# An Antibody Against the Strand and Helices of SpoVG

The chosen site on SpoVG, a putative septation protein from Bacillota, posed a mixed chemical problem. A strand offered backbone hydrogen bonds, while a neighboring helical surface interspersed hydrophobic and charged side chains. An antibody Fv had to cover both while compensating polar groups for the water they lost.

Target: MEITDVKIRKLDPEGKIKAMISITINNMVAIHDIRVVEGPKGIIVAMPSRRSHTGEYRDIVHPISRELRDKLSKAIKDVYFLASQKKDGQKACDYFTSDSSD

Starting Fv: VH: QVQLVQSGAEVKKPGASVKVSCKAFGYTSTINFDHWVRQAPGQGLEWVGWILKTLDFENYAQKFQGRVTMTRDTSISTAYMELSRLRSDDTAVYYCARSRLDLYALDIWGQGTMVTVSS VL: DIQMTQSPSSVSASVGDRVTIACRASESIGNFLNWYQQRPGKAPQLLIYAASKLQSGVPSRFSGSGSGTDFTLTINSLQPEDFATYYCQQHNLLRATFGGGTKLEIK

The predicted pose of the binder on its target:
């Protein structure tokens, strides 16, 4: 299982929705409208969802294995991190010496 | 199927520059980190840096900052590393290697390019 | 920068032995730790990623363990083709740092 493409559709580090991201898996399936948002414990990756007739939100698509869920979350957060640093004009080397968080 | 093929050996004088190429075959992803790793004779592996051309990101080890430039010509699937102001202690085999966004490991390596710096 | 310390720097062992190689990071790196095998005159090859996961095609006699700062590569029932130099490597988004290597010599 391989992430074969990533596109950053919207980048707004100061907003509630930090980024809108599309990915392609195995050159076969594209997943659009993945959102990077602020959650209670930090940045989270929200899968595309739809509101049901009862008002509940249900994911249209989501990883069903823990391995894929962790890979997708990590990859999308990492792309967001790199893109947000570039938008701020901060040189990548300035962050490498101090950041040991995840 | 996935393969990295590097340019041939180079002999350079101190103060010169060298540009090593690394052509990728069988890549199916646009999201590949092109890494460079060197190994002086009889010594260990030393990471030089990576480039992610698709998103226009790069990262060089501090030791090489200011002397190394990494580029990629996507149209011919070829990565380059240029090292300037060569010294004799830059004599090494230079490897290109690939990592993927969803796998942070160097899973594909080129065959290596010997760069010899001597007067 | 993260420092990766590998020990021992060399080890001699016999075919059939169990060999253990240690790697220590200067700060916690979670499970972002890889192991590579380099046979004489060849490019390195990925052996283990994410501290403990075997790369495709790697024999099951190889295993990795650890997290945080302390990691171990174990070779059970050493074979003649395992004579090589082994490198640990921290690799996450931002950096990729190698240990100093462990040369495994077969008696």
């Amino acid at each position: 299982m391989e992430i074969t493409d990533v596109k950053i559709r919207k980048l707004d580090p100061e907003g509630k929705i930090k980024a809108m991201i599309s990915i392609t898996i195995n050159n076969m399936v594209a997943i659009h409208d993945i959102r990077v948002v602020e959650g209670p414990k930090g940045i989270i990756v929200a899968m595309p969802s739809r509101r049901s007739h009862t008002g509940e939100y249900r994911d249209i698509v989501h990883p069903i294995s823990r391995e894929l869920r962790d890979k997708l979350s990590k990859a999308i957060k990492d792309v967001y991190f790199l893109a947000s640093q570039k938008k701020d004009g901060q040189k990548a080397c300035d962050y490498f010496t101090s950041d040991s968080s995840d | 199927q996935v393969q990295l093929v590097q340019s041939g050996a180079e002999v350079k004088k101190p103060g010169a520059s060298v540009k090593v190429s690394c052509k990728a075959f069988g890549y199916t992803s646009t999201i590949n980190f092109d890494h460079w790793v060197r190994q002086a004779p009889g010594q260990g592996l030393e990471w030089v840096g990576w480039i992610l051309k698709t998103l226009d990101f790069e990262n060089y080890a501090q030791k090489f900052q200011g002397r190394v430039t990494m580029t990629r010509d996507t149209s011919i699937s070829t990565a380059y590393m240029e090292l300037s102001r060569l010294r004799s202690d830059d004599t090494a085999v230079y490897y290109c290697a690939r990592s993927r966004l969803d796998l942070y490991a160097l899973d594909i390596w080129g065959q290596g390019t010997m760069v010899t710096v001597s007067s | 920068d993260i420092q990766m310390t590998q020990s021992p720097s060399s080890v001699s062992a016999s075919v059939g032995d169990r060999v253990t190689i240690a790697c220590r990071a200067s700060e916690s790196i979670g499970n972002f730790l890889n192991w590579y095998q380099q046979r004489p005159g060849k490019a390195p090859q990925l052996l283990i990623y994410a501290a403990s996961k075997l790369q495709s095609g790697v024999p099951s006699r190889f295993s990795g363990s650890g997290s945080g700062t302390d990691f171990t590569l174990t070779i059970n029932s050493l074979q003649p083709e395992d004579f090589a130099t082994y490198y640990c490597q921290q690799h996450n988004l931002l950096r990729a740092t190698f240990g100093g290597g462990t040369k495994l010599e077969i008696k």

All structures and binding effects were computed, and experiments might show otherwise. Numbering is sequential within each chain. Antibody residues are marked heavy or light, and unmarked residues belong to SpoVG. Each mutant was compared with the template, the best design so far, and its mutations were carried forward only where stated.

## The strand and the helical face

Heavy T30→S/I31→L/F57→M was predicted to destabilize the complex. Heavy L31 reached further along the strand, adding I3 and T4 to D5 and V6. However, heavy S30 lost one hydrogen bond to T4, heavy M57 lost A83, and heavy D56 lost its salt bridge with K86, which together may have outweighed the gain.

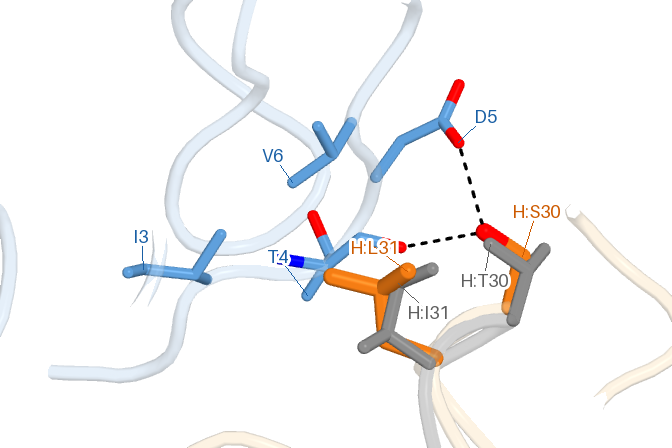
Heavy I31→L/T30→S beside target I3 to V6, with old side chains gray, new ones orange and target residues blue. Throughout, dashed lines are the polar contacts of just the one model drawn; some don't hold up in repeat predictions, and the text doesn't count them.

Heavy T28→Q with light K53→Y/L94→M was predicted to be harmless. Heavy Q28 kept a backbone hydrogen bond to N27, and light position 53 stayed out of the interface. Light M94 retained F81 but gave up F96.

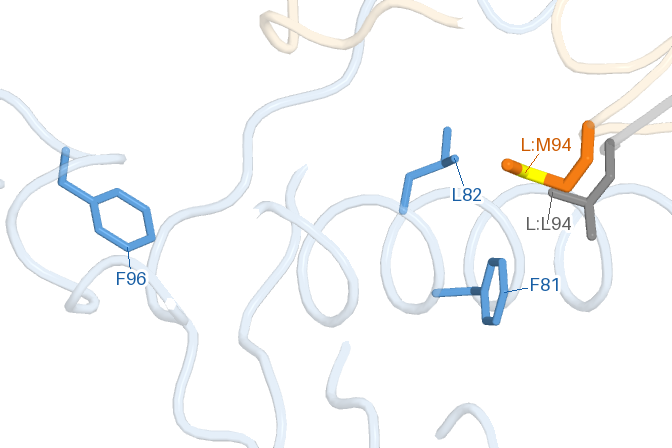
Light L94→M near target F81, L82 and F96.

Heavy T30→V with light L93→H/L94→D was expected to hurt severely. No reliable binding arrangement emerged, so contacts could not explain the result. Plausibly, valine lacked the hydroxyl that had bonded to the strand, and polar replacements suited F81 and its hydrophobic neighbors poorly.

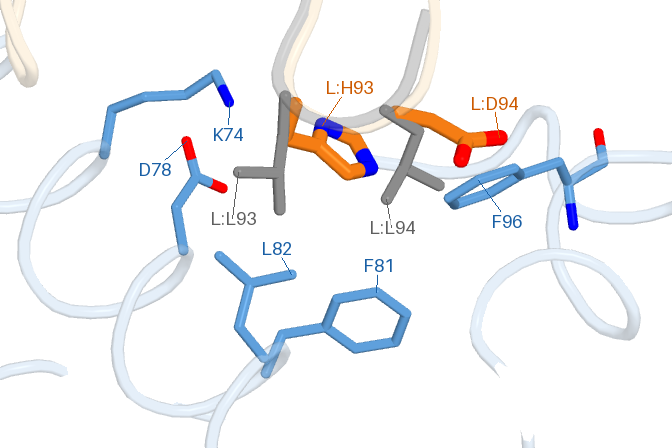
Light L93→H/L94→D, overlaid on the template's pose, near target D78, F81, L82 and F96.

Reduced affinity was expected from heavy I31→T/D102→G with light L93→Y. Heavy T31 traded packing against V6 for a hydrogen bond to the I3 backbone, while light Y93 kept leucine's partners. Heavy position 102 remained marginal, although glycine may have loosened its loop.

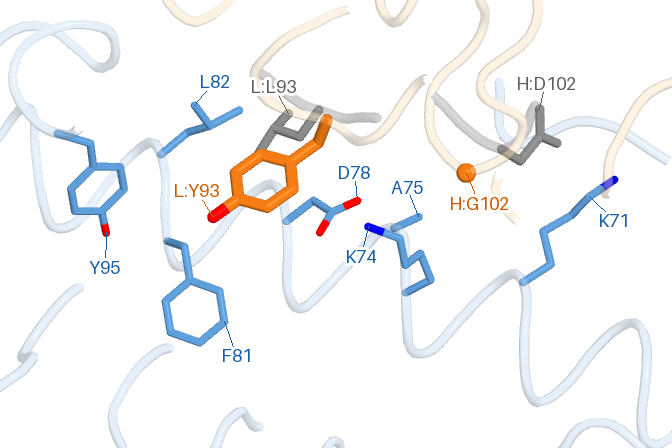
Light L93→Y and heavy D102→G near target K71, A75, D78, F81 and L82.

## The heavy-chain loops and their neighbors

Heavy I31→L/L52→F/F57→M was predicted to stabilize the complex, and became the template. Heavy L31 again spanned I3 to V6. Heavy F52 reached L82, where leucine had made no lasting contact, and heavy F33 and heavy L55 joined it. The K86 salt bridge disappeared, as did the contact of light F32 with K74. Comparison with the first mutant suggested that enclosing L82 helped, but the two also differed at heavy position 30.

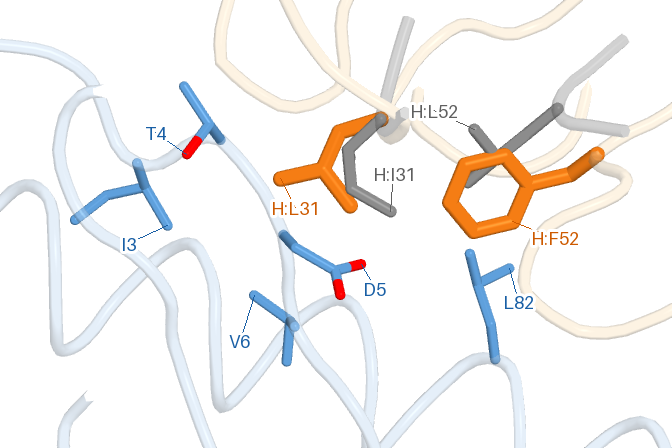
Heavy I31→L/L52→F beside target I3 to V6 and L82.

Heavy T30→S/T54→N/Y104→K was expected to enhance affinity further, and all three mutations were kept. Heavy N54 hydrogen-bonded to D5 and the V6 backbone, residues that threonine had only grazed. Heavy K104 replaced a hydrogen bond to D78 with a salt bridge, despite the like charge of nearby K74, and heavy S30 preserved the strand bonds. The new polar pairings probably outweighed some lost packing.

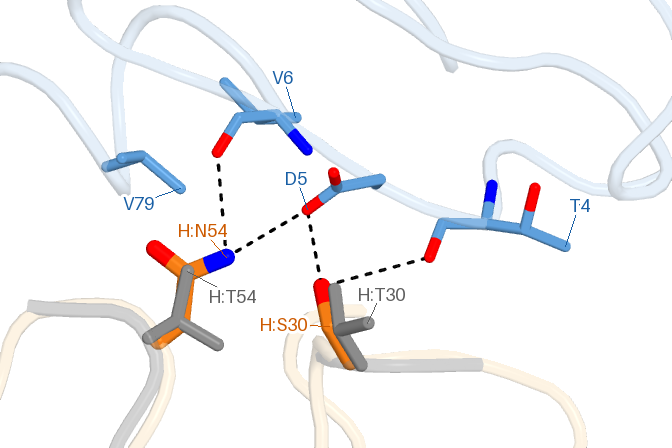
Heavy T30→S/T54→N beside target T4, D5, V6 and V79.

Little change was predicted for heavy D34→T/D102→L with light F32→L. Heavy T34 made no lasting contact, and light L32 still met F96. Heavy L102 gained K71, K74 and A75, but the extra contact brought no evident net benefit.

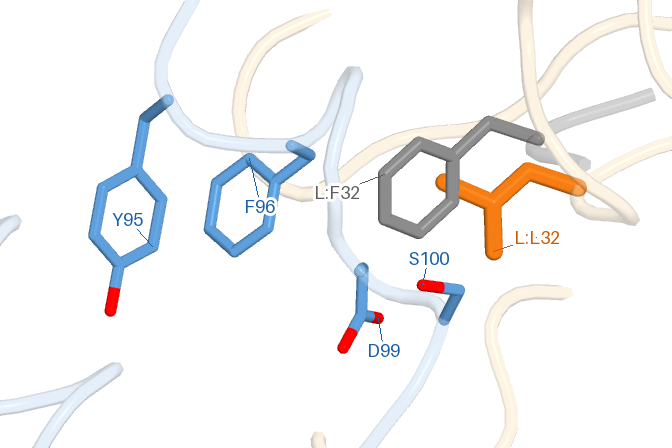
Light F32→L near target Y95 and F96.

Heavy L55→N/M57→E with light Q90→V was predicted to be very harmful. Heavy L55 had covered V79, L82 and A83, and asparagine abandoned this nonpolar patch, a likely source of the penalty. Heavy E57 kept L82 and K86, and light V90 gained F96, but backbone bonds to T4 and N27 were lost.

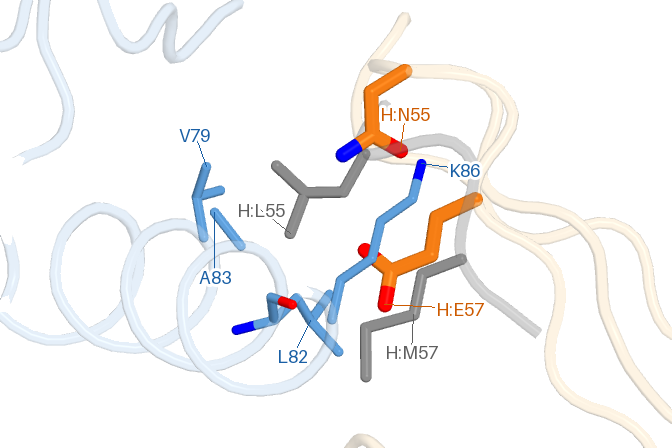
Heavy M57→E/L55→N near target V79, L82, A83 and K86.

Heavy N54→M with light Q90→F/L93→F was expected to hurt. Heavy M54 exchanged its hydrogen bonds for packing against V6 and V79. Light F93 left D78 and L82 for F96, light F90 made no lasting contact, and heavy K104 lost its salt bridge. A looser hold around D78 may have contributed.

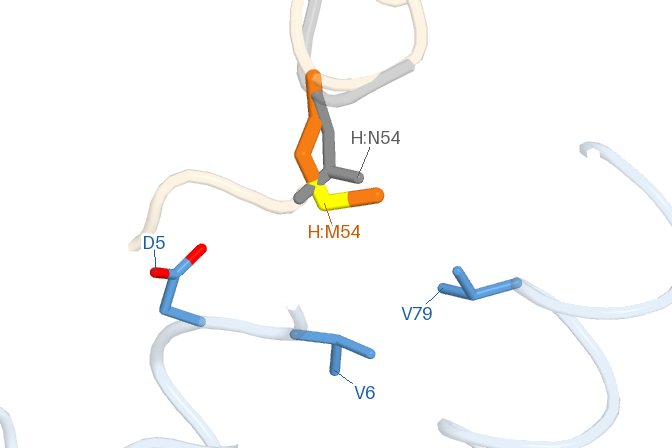
Heavy N54→M near target D5, V6 and V79.

A less stable complex was predicted for heavy S30→R/F52→M with light S28→L. Heavy R30 formed a salt bridge with D5, but approached the positive K7 and lost one bond to T4. Heavy M52 only brushed L82, and light L28 remained uninvolved. Either heavy mutation could have been responsible.

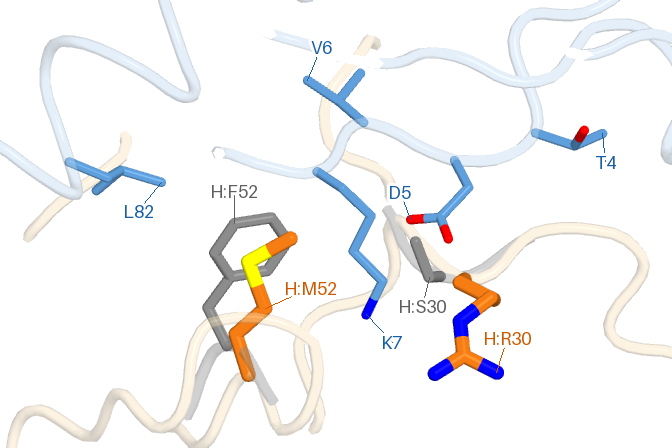
Heavy S30→R/F52→M near target T4, D5, K7 and L82.

Heavy F52→V/L55→F with light I29→L was expected to reduce affinity sharply. Heavy V52, apparently too short, no longer reached L82. Heavy F55 kept V79 and L82 but lost A83, and heavy T28 released N27. Light L29 stayed clear of the target.

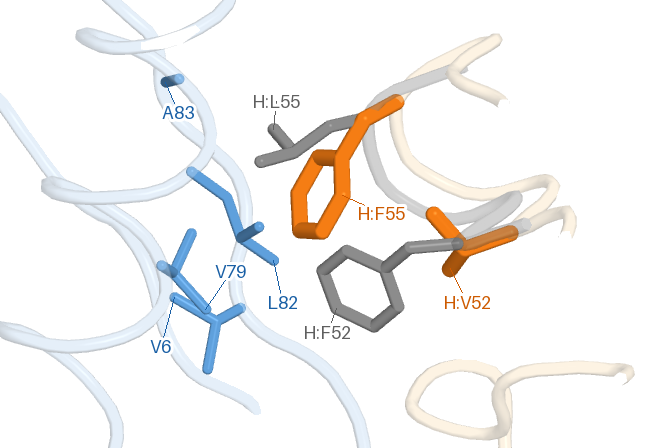
Heavy L55→F/F52→V near target V6, V79, L82 and A83.

## The light-chain rim and the strand

Heavy S29→L with light N92→W/L94→W was predicted to destabilize the complex greatly. Heavy L29 lost serine's contact with T4, and neighboring hydrogen bonds to T4, D5 and N27 vanished. Light W92 kept F96, while light W94 moved from F81 and A92 to L82 and F96. Added bulk in either chain may have unseated the antibody from the strand.

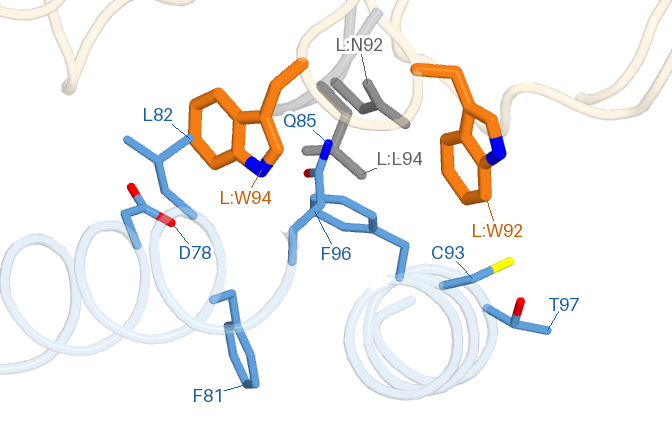
Light L94→W/N92→W near target F81, L82 and F96.

Light S28→G/F32→W/Q90→L was expected neither to help nor to hurt. Light W32 gave up F96 and merely grazed Y95, while light L93 gained F81. The other two mutated positions had little or no contact, consistent with a tolerant rim.

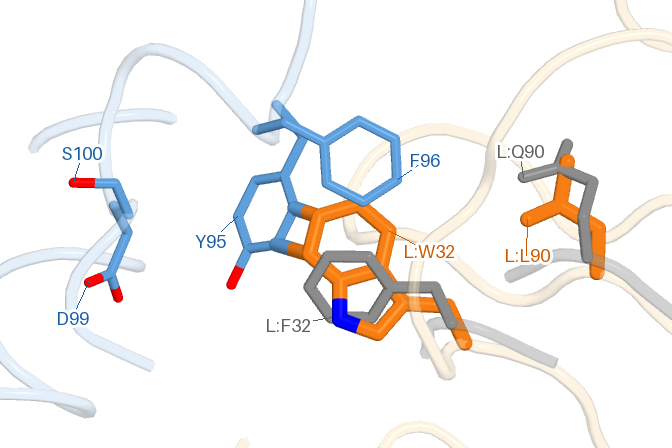
Light F32→W/Q90→L near target Y95 and F96.

Heavy S30→T/N54→L with light I29→V left predicted affinity about level. Heavy T30 kept the strand bonds and added packing against D5, although heavy L31 lost T4 and D5. Heavy L54 gave up its hydrogen bonds but met V79, perhaps in compensation. Light V29 scarcely reached the target.

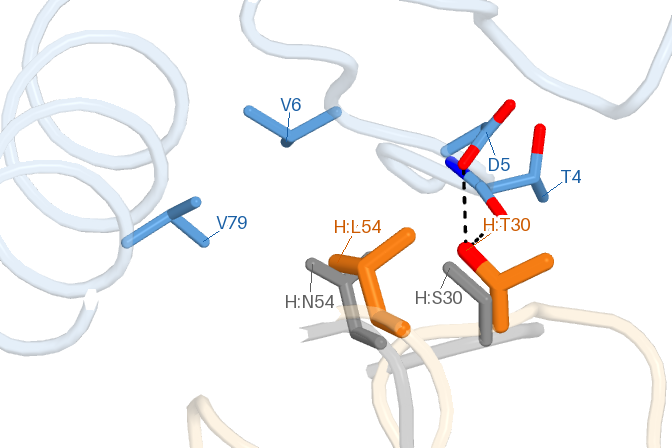
Heavy S30→T/N54→L beside target T4, D5, V6 and V79.

A large loss of affinity was expected for heavy L31→I with light I29→R/L93→T. Heavy I31, branched closer to its backbone, retained only V6. Light T93 left D78 and L82 for C93, and the D78 salt bridge broke. Light R29 found no partner. New contacts from heavy Y27 apparently could not offset losses on both strand and helix.

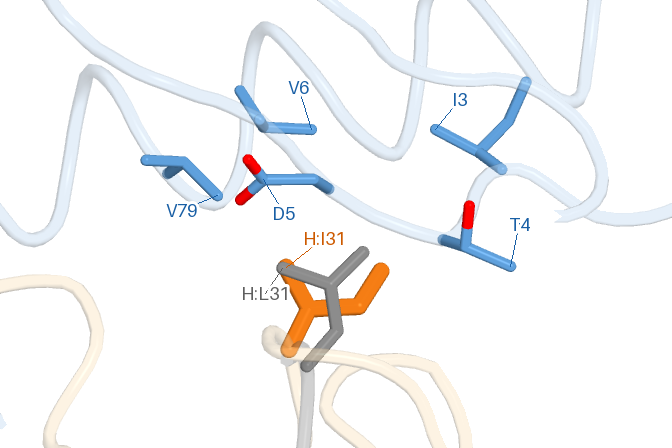
Heavy L31→I beside target I3 to V6 and V79.

Heavy S30→E with light I29→A/N92→D was predicted to be neutral. Heavy E30 lost serine's side-chain hydrogen bonds but preserved the backbone pairing with T4. Light D92 released F96, and light A29 made no lasting contact. The contacts did not explain why a carboxylate was tolerated beside D5.

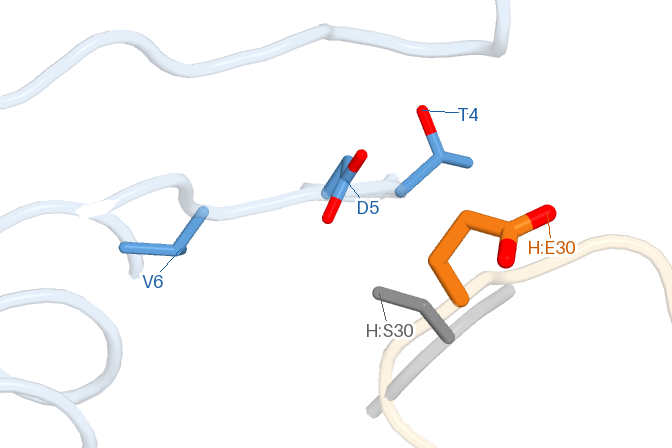
Heavy S30→E beside target T4, D5 and V6.

## The assembled interface

The best design was the sixth mutant, carrying heavy T30→S/I31→L/L52→F/T54→N/F57→M/Y104→K and the original light chain. It was predicted to form a far more stable complex than the starting Fv.

Final Fv: VH: QVQLVQSGAEVKKPGASVKVSCKAFGYTSSLNFDHWVRQAPGQGLEWVGWIFKNLDMENYAQKFQGRVTMTRDTSISTAYMELSRLRSDDTAVYYCARSRLDLKALDIWGQGTMVTVSS VL: DIQMTQSPSSVSASVGDRVTIACRASESIGNFLNWYQQRPGKAPQLLIYAASKLQSGVPSRFSGSGSGTDFTLTINSLQPEDFATYYCQQHNLLRATFGGGTKLEIK

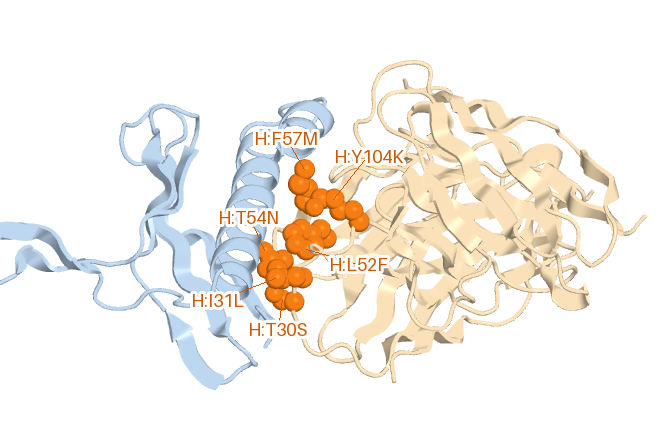
The final complex, with SpoVG pale blue, the antibody pale orange and side chains changed from the start as orange spheres.

Along the strand, the predictions favored backbone pairing between heavy position 30 and T4, flanked by a small heavy S29 and a hydrophobic heavy L31. Serine or threonine suited heavy position 30, although glutamate was tolerated. Heavy position 54 accepted either a hydrogen-bonding asparagine or a leucine against V79.

On the helical face, they favored a hydrophobic enclosure of L82 and its neighbors: an aromatic heavy F52, with leucines at heavy position 55 and light positions 93 and 94. Beside this patch, heavy K104 supplied a countercharge for D78. The rim around F96 appeared more permissive.

The predictions disfavored mutants with smaller side chains at heavy position 52, polar replacements for those leucines, or added bulk at heavy position 29 and light position 94. Because mutations always came in groups, these preferences remained inferences about individual positions.